# Designing a minibinder against LexA

The target is the SOS-response transcriptional repressor LexA from Roseobacteraceae.

Target sequence: MDVDWFKKQQKIKDVTADKIAAEMGRARSAVSRIYSGEQKMSLDWARAFARALDLSLDEVLSHAGVLGEQDAKTVTPSLSDGDASPYKVHGDASNHRQLQIIEAMGGGRSGVEIWQVREPSLAFMGYMPGDAIAVDAHQSELTKAGDVVLAQIYEHSGGRARTILRRHEPPVLVAASPNPDDARTYVVDHNNVVIRGKVIASWRLQ

Starting binder: SRYEEELRRKAEKMFYEVMKAYLGLYGDLSEEELRRLMREFLEILRRKGIPPYRRAAFDALMEFLREIARRLREEARRRAGQ

Structure prediction before any mutation:
């Protein structure tokens, strides 16, 4: 983590550690622990820094040293093409109804993110491309048989992480897809195949 | 219909891949043994009237595979106890 760069951004933007910690509902000491390395820069913390300092998340992650050197040299890691992608809210009137549903489904709770289904990996379980799903990262280690999860696959060295949508059947992640090419079963190993969150809700708008 | 036949075939291929990956964790099964288990499972679905491309078929598959895995684990214990 390039702490000097972050402190420079604080000075340039006139943003205190208190203001950064407030984005997470925490005391300034949490930011001090991140700067000292006593606490890891989580994705939630990276978002808090980005909001408070008016920086892009990519800039924050780059200076936090979250990514390996080979990732930094080849391609800026992005949300990969995969079975789902983060839901993007477009600024038009049709989004009002979607935003109300997101709030009702827990989208305002800590650790809950909204994603959109992109591939038919769980079509036989009723998850269709275009569906919205609420994903709770705080439940990633609490999933059990039958739960639907988002996971990330880290292909051997130099590969980008790929996001998959699967049914958890410990110790495996299984698909339910009409497309056999997108239907590979994975073994959860907490290294190359990592559960990132539990799907806690899904919905479809006309 | 041709559409339903195609969905059936895709679901059955999916069942085989799940079965192979799951049971492979608990024992060394030949392709012949896996195909026999697949035929047995598909017959269960047929008798219950469950189309393979339904959620209920996937639930039934996992129940079936858990039972087979239980038997494989018991067999492995017996061999280790010799």

All structures and outcomes here are computed predictions about the binding interface, and none has been measured.

## The first helix and its neighbors on helix 3

Once the binder carries p.Glu17Leu, binding is expected to increase relative to the starting design. Glu17, on helix 1, only grazes target Thr185, whereas leucine rests against target Pro180. A nonpolar side chain probably suits that proline ring better than a carboxylate does. This mutant becomes the current lead.

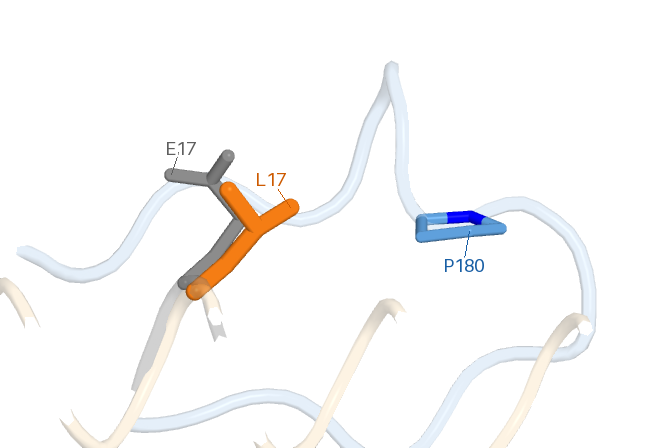
Replacement p.Glu17Leu, with the old side chain gray, the new one orange and target Pro180 blue. Dashes in these pictures mark polar contacts in a single prediction; only those that persist from model to model count as bonds in the text.

Set against the current lead, p.Phe58Trp is predicted to bind less well. On helix 3, the larger ring keeps target Ala176 and adds target Phe124, but contacts shift along helix 1, where binder Lys13 loses its salt bridge to target Asp181. The extra bulk may disturb how the binder sits, so Phe58 stays.

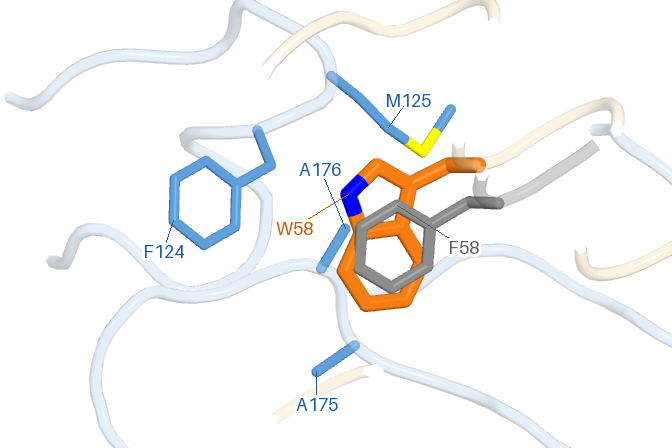
Replacement p.Phe58Trp with target Phe124, Met125, Ala175 and Ala176.

If I had to sum up the prediction for p.Lys10Phe, it'd be far worse. Lys10 lies against target Pro178 and Pro180, and with phenylalanine the binder cannot be placed reliably. A flexible chain may fit beside these prolines where a rigid ring cannot.

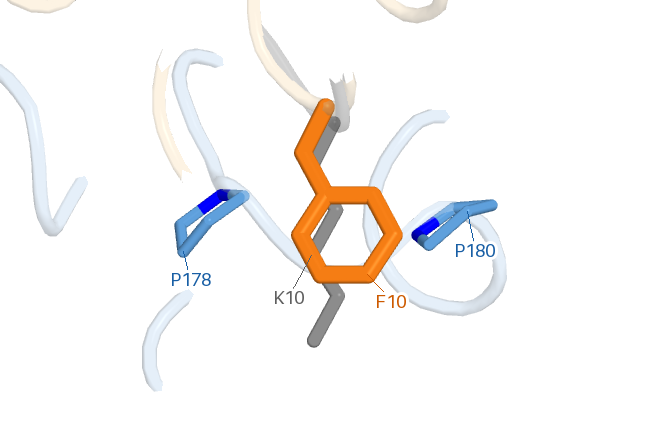
Replacement p.Lys10Phe beside target Pro178 and Pro180.

With p.Val18Pro and p.Met62Val together, binding is expected to fall sharply. In the current lead, Val18 touches target Val174 and Met62 touches target Glu169, while the mutant has no dependable binding arrangement. Proline can break a helix and valine has less reach than methionine, so either could be responsible.

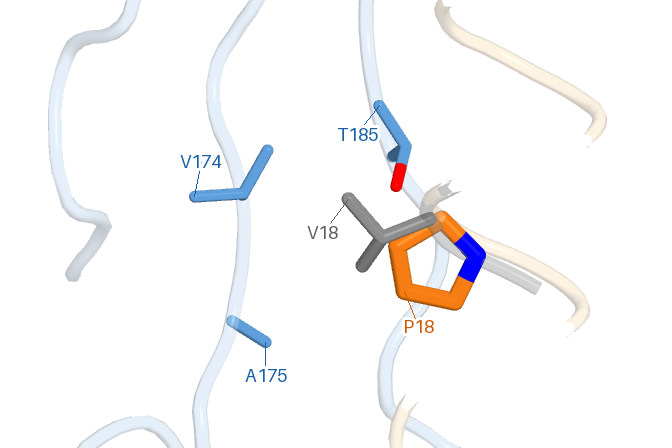
Replacement p.Val18Pro, laid onto the earlier design's pose, with target Val174, Ala175 and Thr185.

Compared with the current lead, p.Val18Phe plus p.Asp59Tyr gives far inferior predicted binding, and the binder's position becomes uncertain. Phenylalanine may crowd target Val174, and tyrosine removes the charge behind Asp59's salt bridge to target Arg167. This mutant cannot separate the two effects.

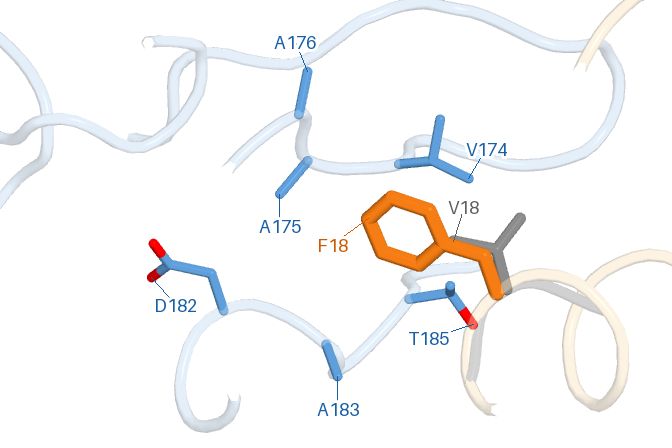
Replacement p.Val18Phe among target residues including Val174, Ala183 and Thr185.

In short, the forecast for p.Lys10Glu with p.Arg55Glu is much worse. The original side chains lean on the target, Lys10 on its Pro178 and Pro180 and Arg55 on its Met125. No trustworthy complex emerges after the charge reversals. Lost packing or altered electrostatics at either site could explain it.

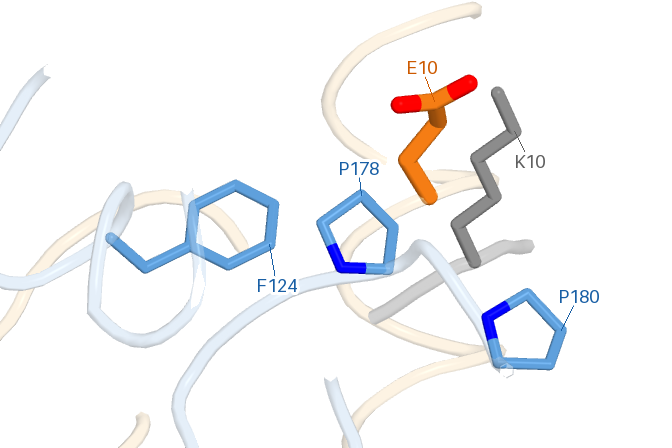
Replacement p.Lys10Glu with target Phe124, Pro178 and Pro180.

## The middle of helix 1

Once p.Met14Val is introduced, expected binding drops far below the current lead's. Met14 reaches across target Ala175, Ser177, Pro180 and Ala183, and the mutant finds no convincing fit. Short, branched valine probably cannot fill the space along this loop.

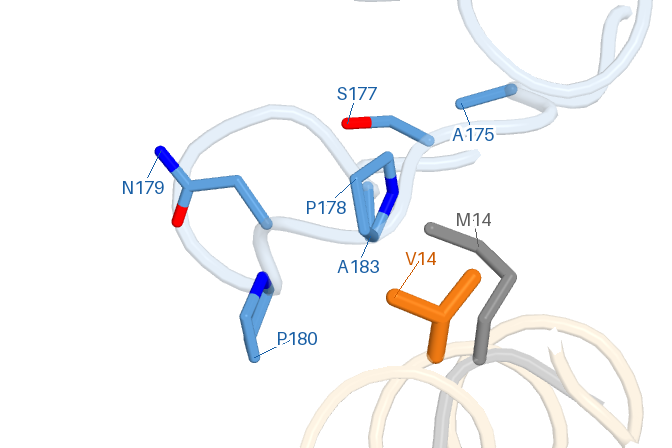
Replacement p.Met14Val facing the target loop, including Ala175, Ser177, Pro180 and Ala183.

Set against the current lead, p.Met14Phe is about indistinguishable in predicted binding. The ring keeps target Ala175, Ser177 and Ala183 and trades Pro180 for Ala176 and Asp182. Binder Leu17 and Val18 also gain target Ala183, but binder Lys10 and Lys13 lose their packing against the target prolines. Gains and losses seem to cancel, and Met14 stays.

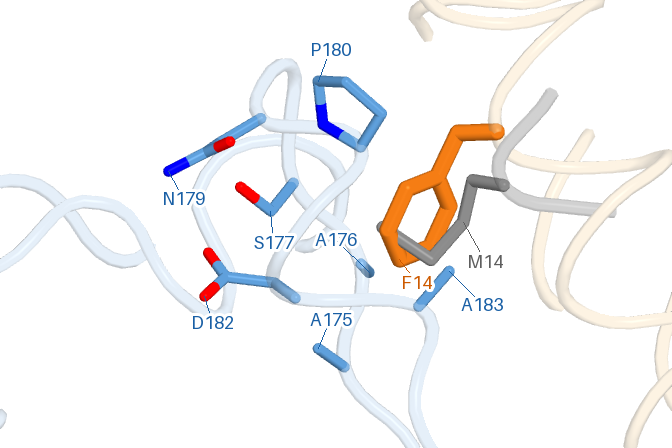
Replacement p.Met14Phe with target residues including Ala175, Ala176, Ser177, Asp182 and Ala183.

In a word, the prediction for p.Val18Thr is better. Threonine has nearly valine's shape and sits against the same target residue, Val174. Its hydroxyl shows no new hydrogen bond to the target, so the contacts don't explain the gain. Thr18 joins Leu17 in the current lead.

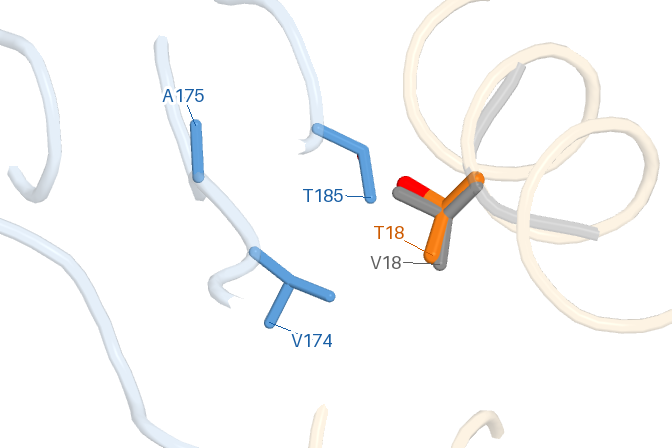
Replacement p.Val18Thr with target Val174, Ala175 and Thr185.

## Around target Arg167, Glu169 and Pro180

With p.Phe15Met and p.Met62Phe together, binding is expected to increase. Binder position 15 has no consistent target contact before or after. At 62, methionine meets only target Glu169, while phenylalanine spreads over target Arg167, Glu169 and Val174, plausibly covering the nonpolar parts of those side chains. Helix 1 contacts also shift, with binder Leu17 gaining target Ala183 and binder Leu7 leaving target Phe124. The ring is the more obvious explanation, but this pair doesn't isolate it. Both replacements are carried forward.

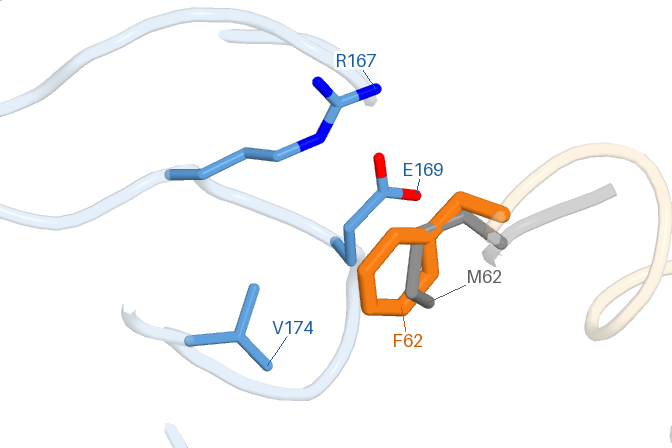
Replacement p.Met62Phe with target Arg167, Glu169 and Val174.

Against this new lead, p.Lys13Glu is modelled to bind about equally well. Lysine rests on target Pro180, which glutamate merely brushes. Neither that contact nor the positive charge appears to matter much, and Lys13 is kept.

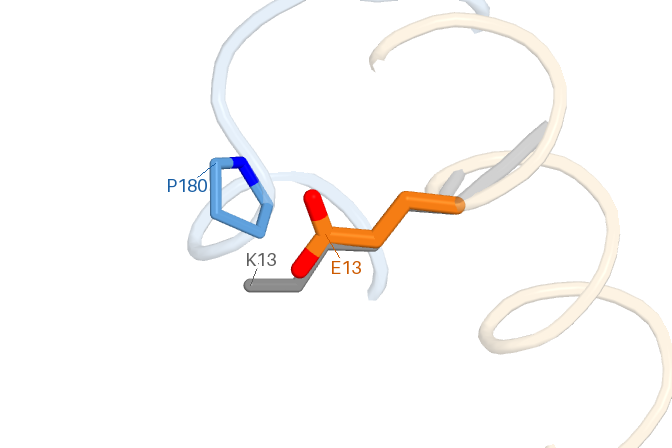
Replacement p.Lys13Glu beside target Pro180.

My summary of the prediction for p.Phe62Arg is far worse. Arginine forms a salt bridge with target Glu169, but it gives up the ring's packing on target Arg167 and Val174 and brings a positive charge near that same Arg167. Binder Thr18 also loses target Val174. Repulsion and lost packing probably outweigh the new ion pair.

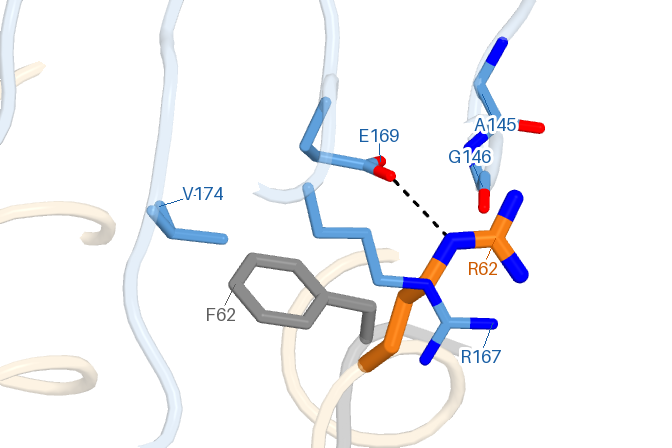
Replacement p.Phe62Arg with target residues including Arg167, Glu169 and Val174.

Once p.Phe62Leu is made, binding is expected to decrease steeply. Leucine still touches target Arg167, Glu169 and Val174, so its partners alone don't explain the drop. Elsewhere, among other shifts, binder Met14 and Leu17 lose target Ala183. A flat ring may cover this patch and seat the binder in a way that branched leucine cannot.

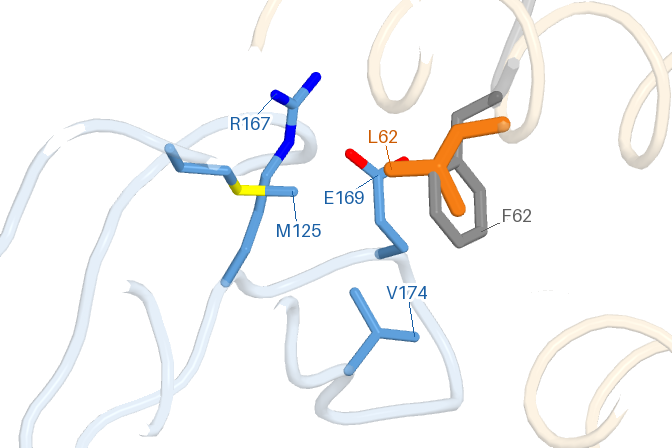
Replacement p.Phe62Leu with target Met125, Arg167, Glu169 and Val174.

## The later turns of helix 1

Compared with the current lead, p.Ala21Asp has much the same predicted binding. Aspartate keeps alanine's contact with target Thr185 and adds a hydrogen bond to its backbone, while binder Phe62 loses its packing on target Arg167. That loss, or the cost of stripping water from a carboxylate, may offset the bond. Ala21 stays.

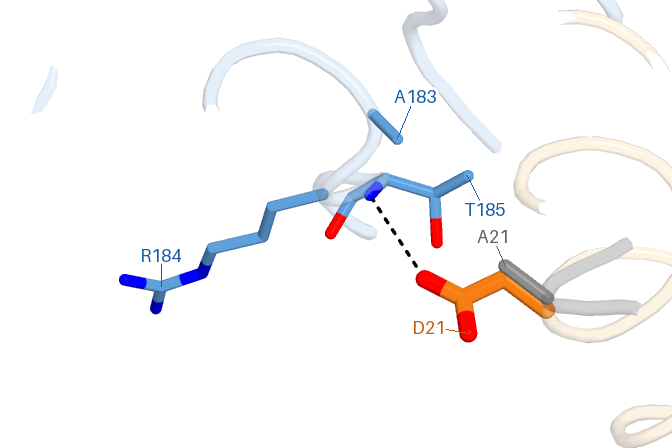
Replacement p.Ala21Asp with target Ala183, Arg184 and Thr185.

One word for the computed effect of p.Tyr26Phe is neutral. Tyrosine only skims target Pro170 and Pro171, and phenylalanine makes no lasting contact. The hydroxyl seems to contribute little, and the current lead is unchanged.

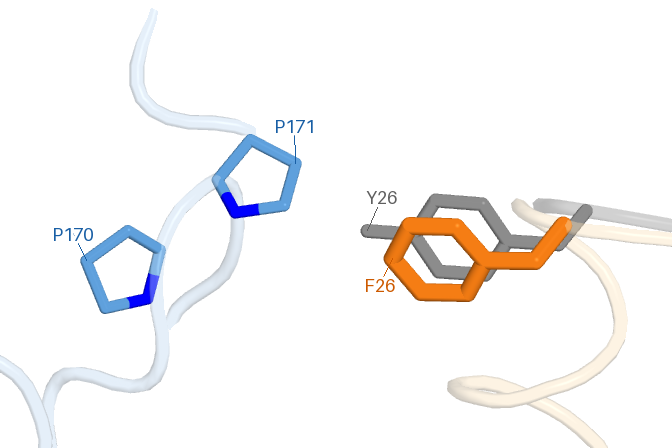
Replacement p.Tyr26Phe near target Pro170 and Pro171.

With p.Leu17Met and p.Tyr26Val combined, binding is expected to decrease. Methionine keeps leucine's contacts with target Pro180 and Ala183, and valine loses only tyrosine's faint touch on the target, so the contacts offer little explanation. Methionine's flexibility or valine's weaker preference for helices could each contribute.

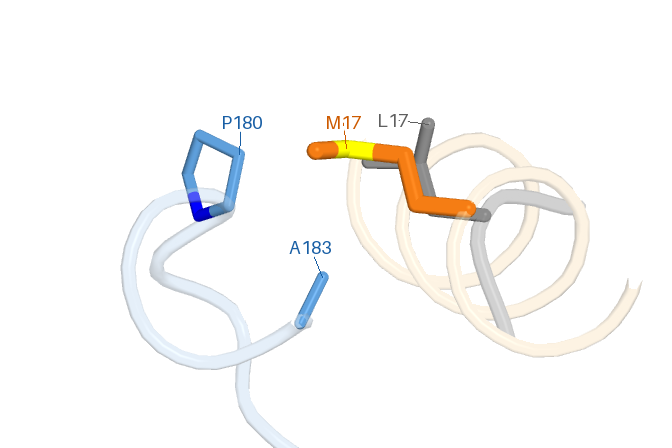
Replacement p.Leu17Met with target Pro180 and Ala183.

## Helix 3 and the loop before it

Set against the current lead, p.Asp59Ala is far inferior in predicted binding. Alanine cannot make Asp59's salt bridge to target Arg167, and the binder no longer has a well-defined placement. Because this replacement comes alone, it suggests that the ion pair is an anchor.

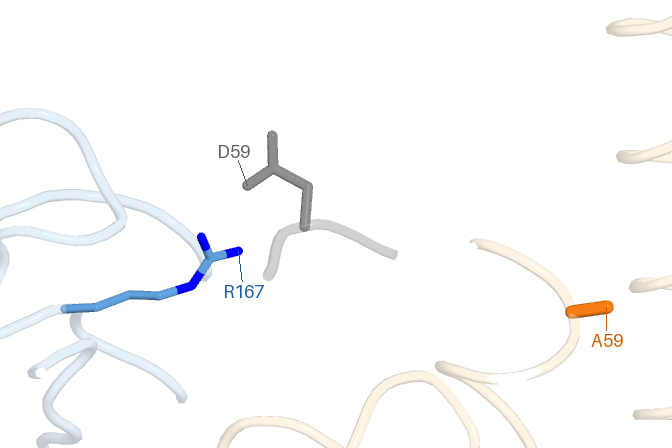
Replacement p.Asp59Ala, laid onto the earlier design's pose, with target Arg167.

If I had to sum up p.Tyr53Met plus p.Phe62Tyr, the predicted verdict would be worse. In the binder's loop, Met53 keeps tyrosine's contact with target Phe124. Tyr62 keeps phenylalanine's partners and adds a hydrogen bond to the backbone of target Ala175. Binder Arg55 gains one to the backbone of target Met125, while binder Ala21 loses target Thr185. The new bonds may not repay the burial of polar groups, but either replacement could cause the decline, and neither is kept.

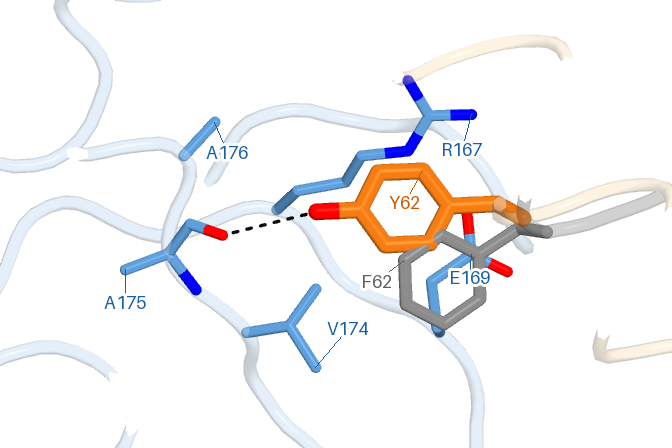
Replacement p.Phe62Tyr with target Arg167, Glu169, Val174, Ala175 and Ala176.

## The whole interface

The best design carries p.Phe15Met, p.Glu17Leu, p.Val18Thr and p.Met62Phe. It is predicted to bind far better than the starting binder, and its interface is modelled with confidence.

Final binder: SRYEEELRRKAEKMMYLTMKAYLGLYGDLSEEELRRLMREFLEILRRKGIPPYRRAAFDALFEFLREIARRLREEARRRAGQ

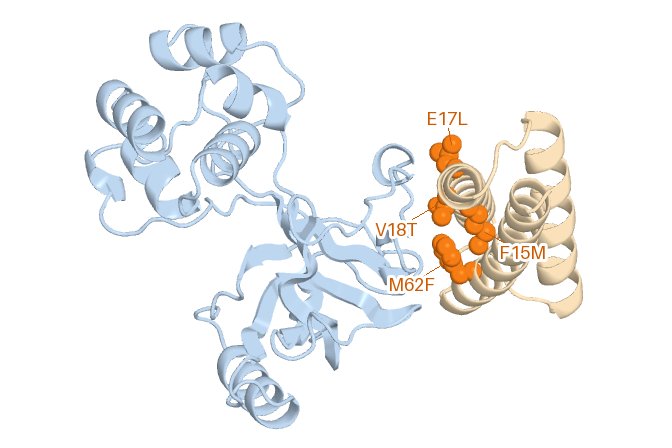
The final complex, with the target pale blue, the binder pale orange and side chains that differ from the start as orange spheres.

On binder helix 3, the predictions favor aspartate at 59 to pair with target Arg167, and phenylalanine at 62 to lie across target Arg167, Glu169 and Val174. They prefer phenylalanine to tryptophan at 58, beside target Phe124 and Ala176.

On binder helix 1, they favor lysine at 10 against target Pro178, a large nonpolar residue such as methionine or phenylalanine at 14, and leucine at 17 against target Pro180 and Ala183. Compact threonine suits binder position 18, next to target Val174. Binder positions 13, 21 and 26 each tolerate the one replacement tested alone there.

The predictions argue against shrinking binder position 14 to valine, putting phenylalanine at 10, removing the carboxylate at 59, or using leucine or arginine at 62. They also give no reason to trade existing packing for an extra hydrogen bond or salt bridge.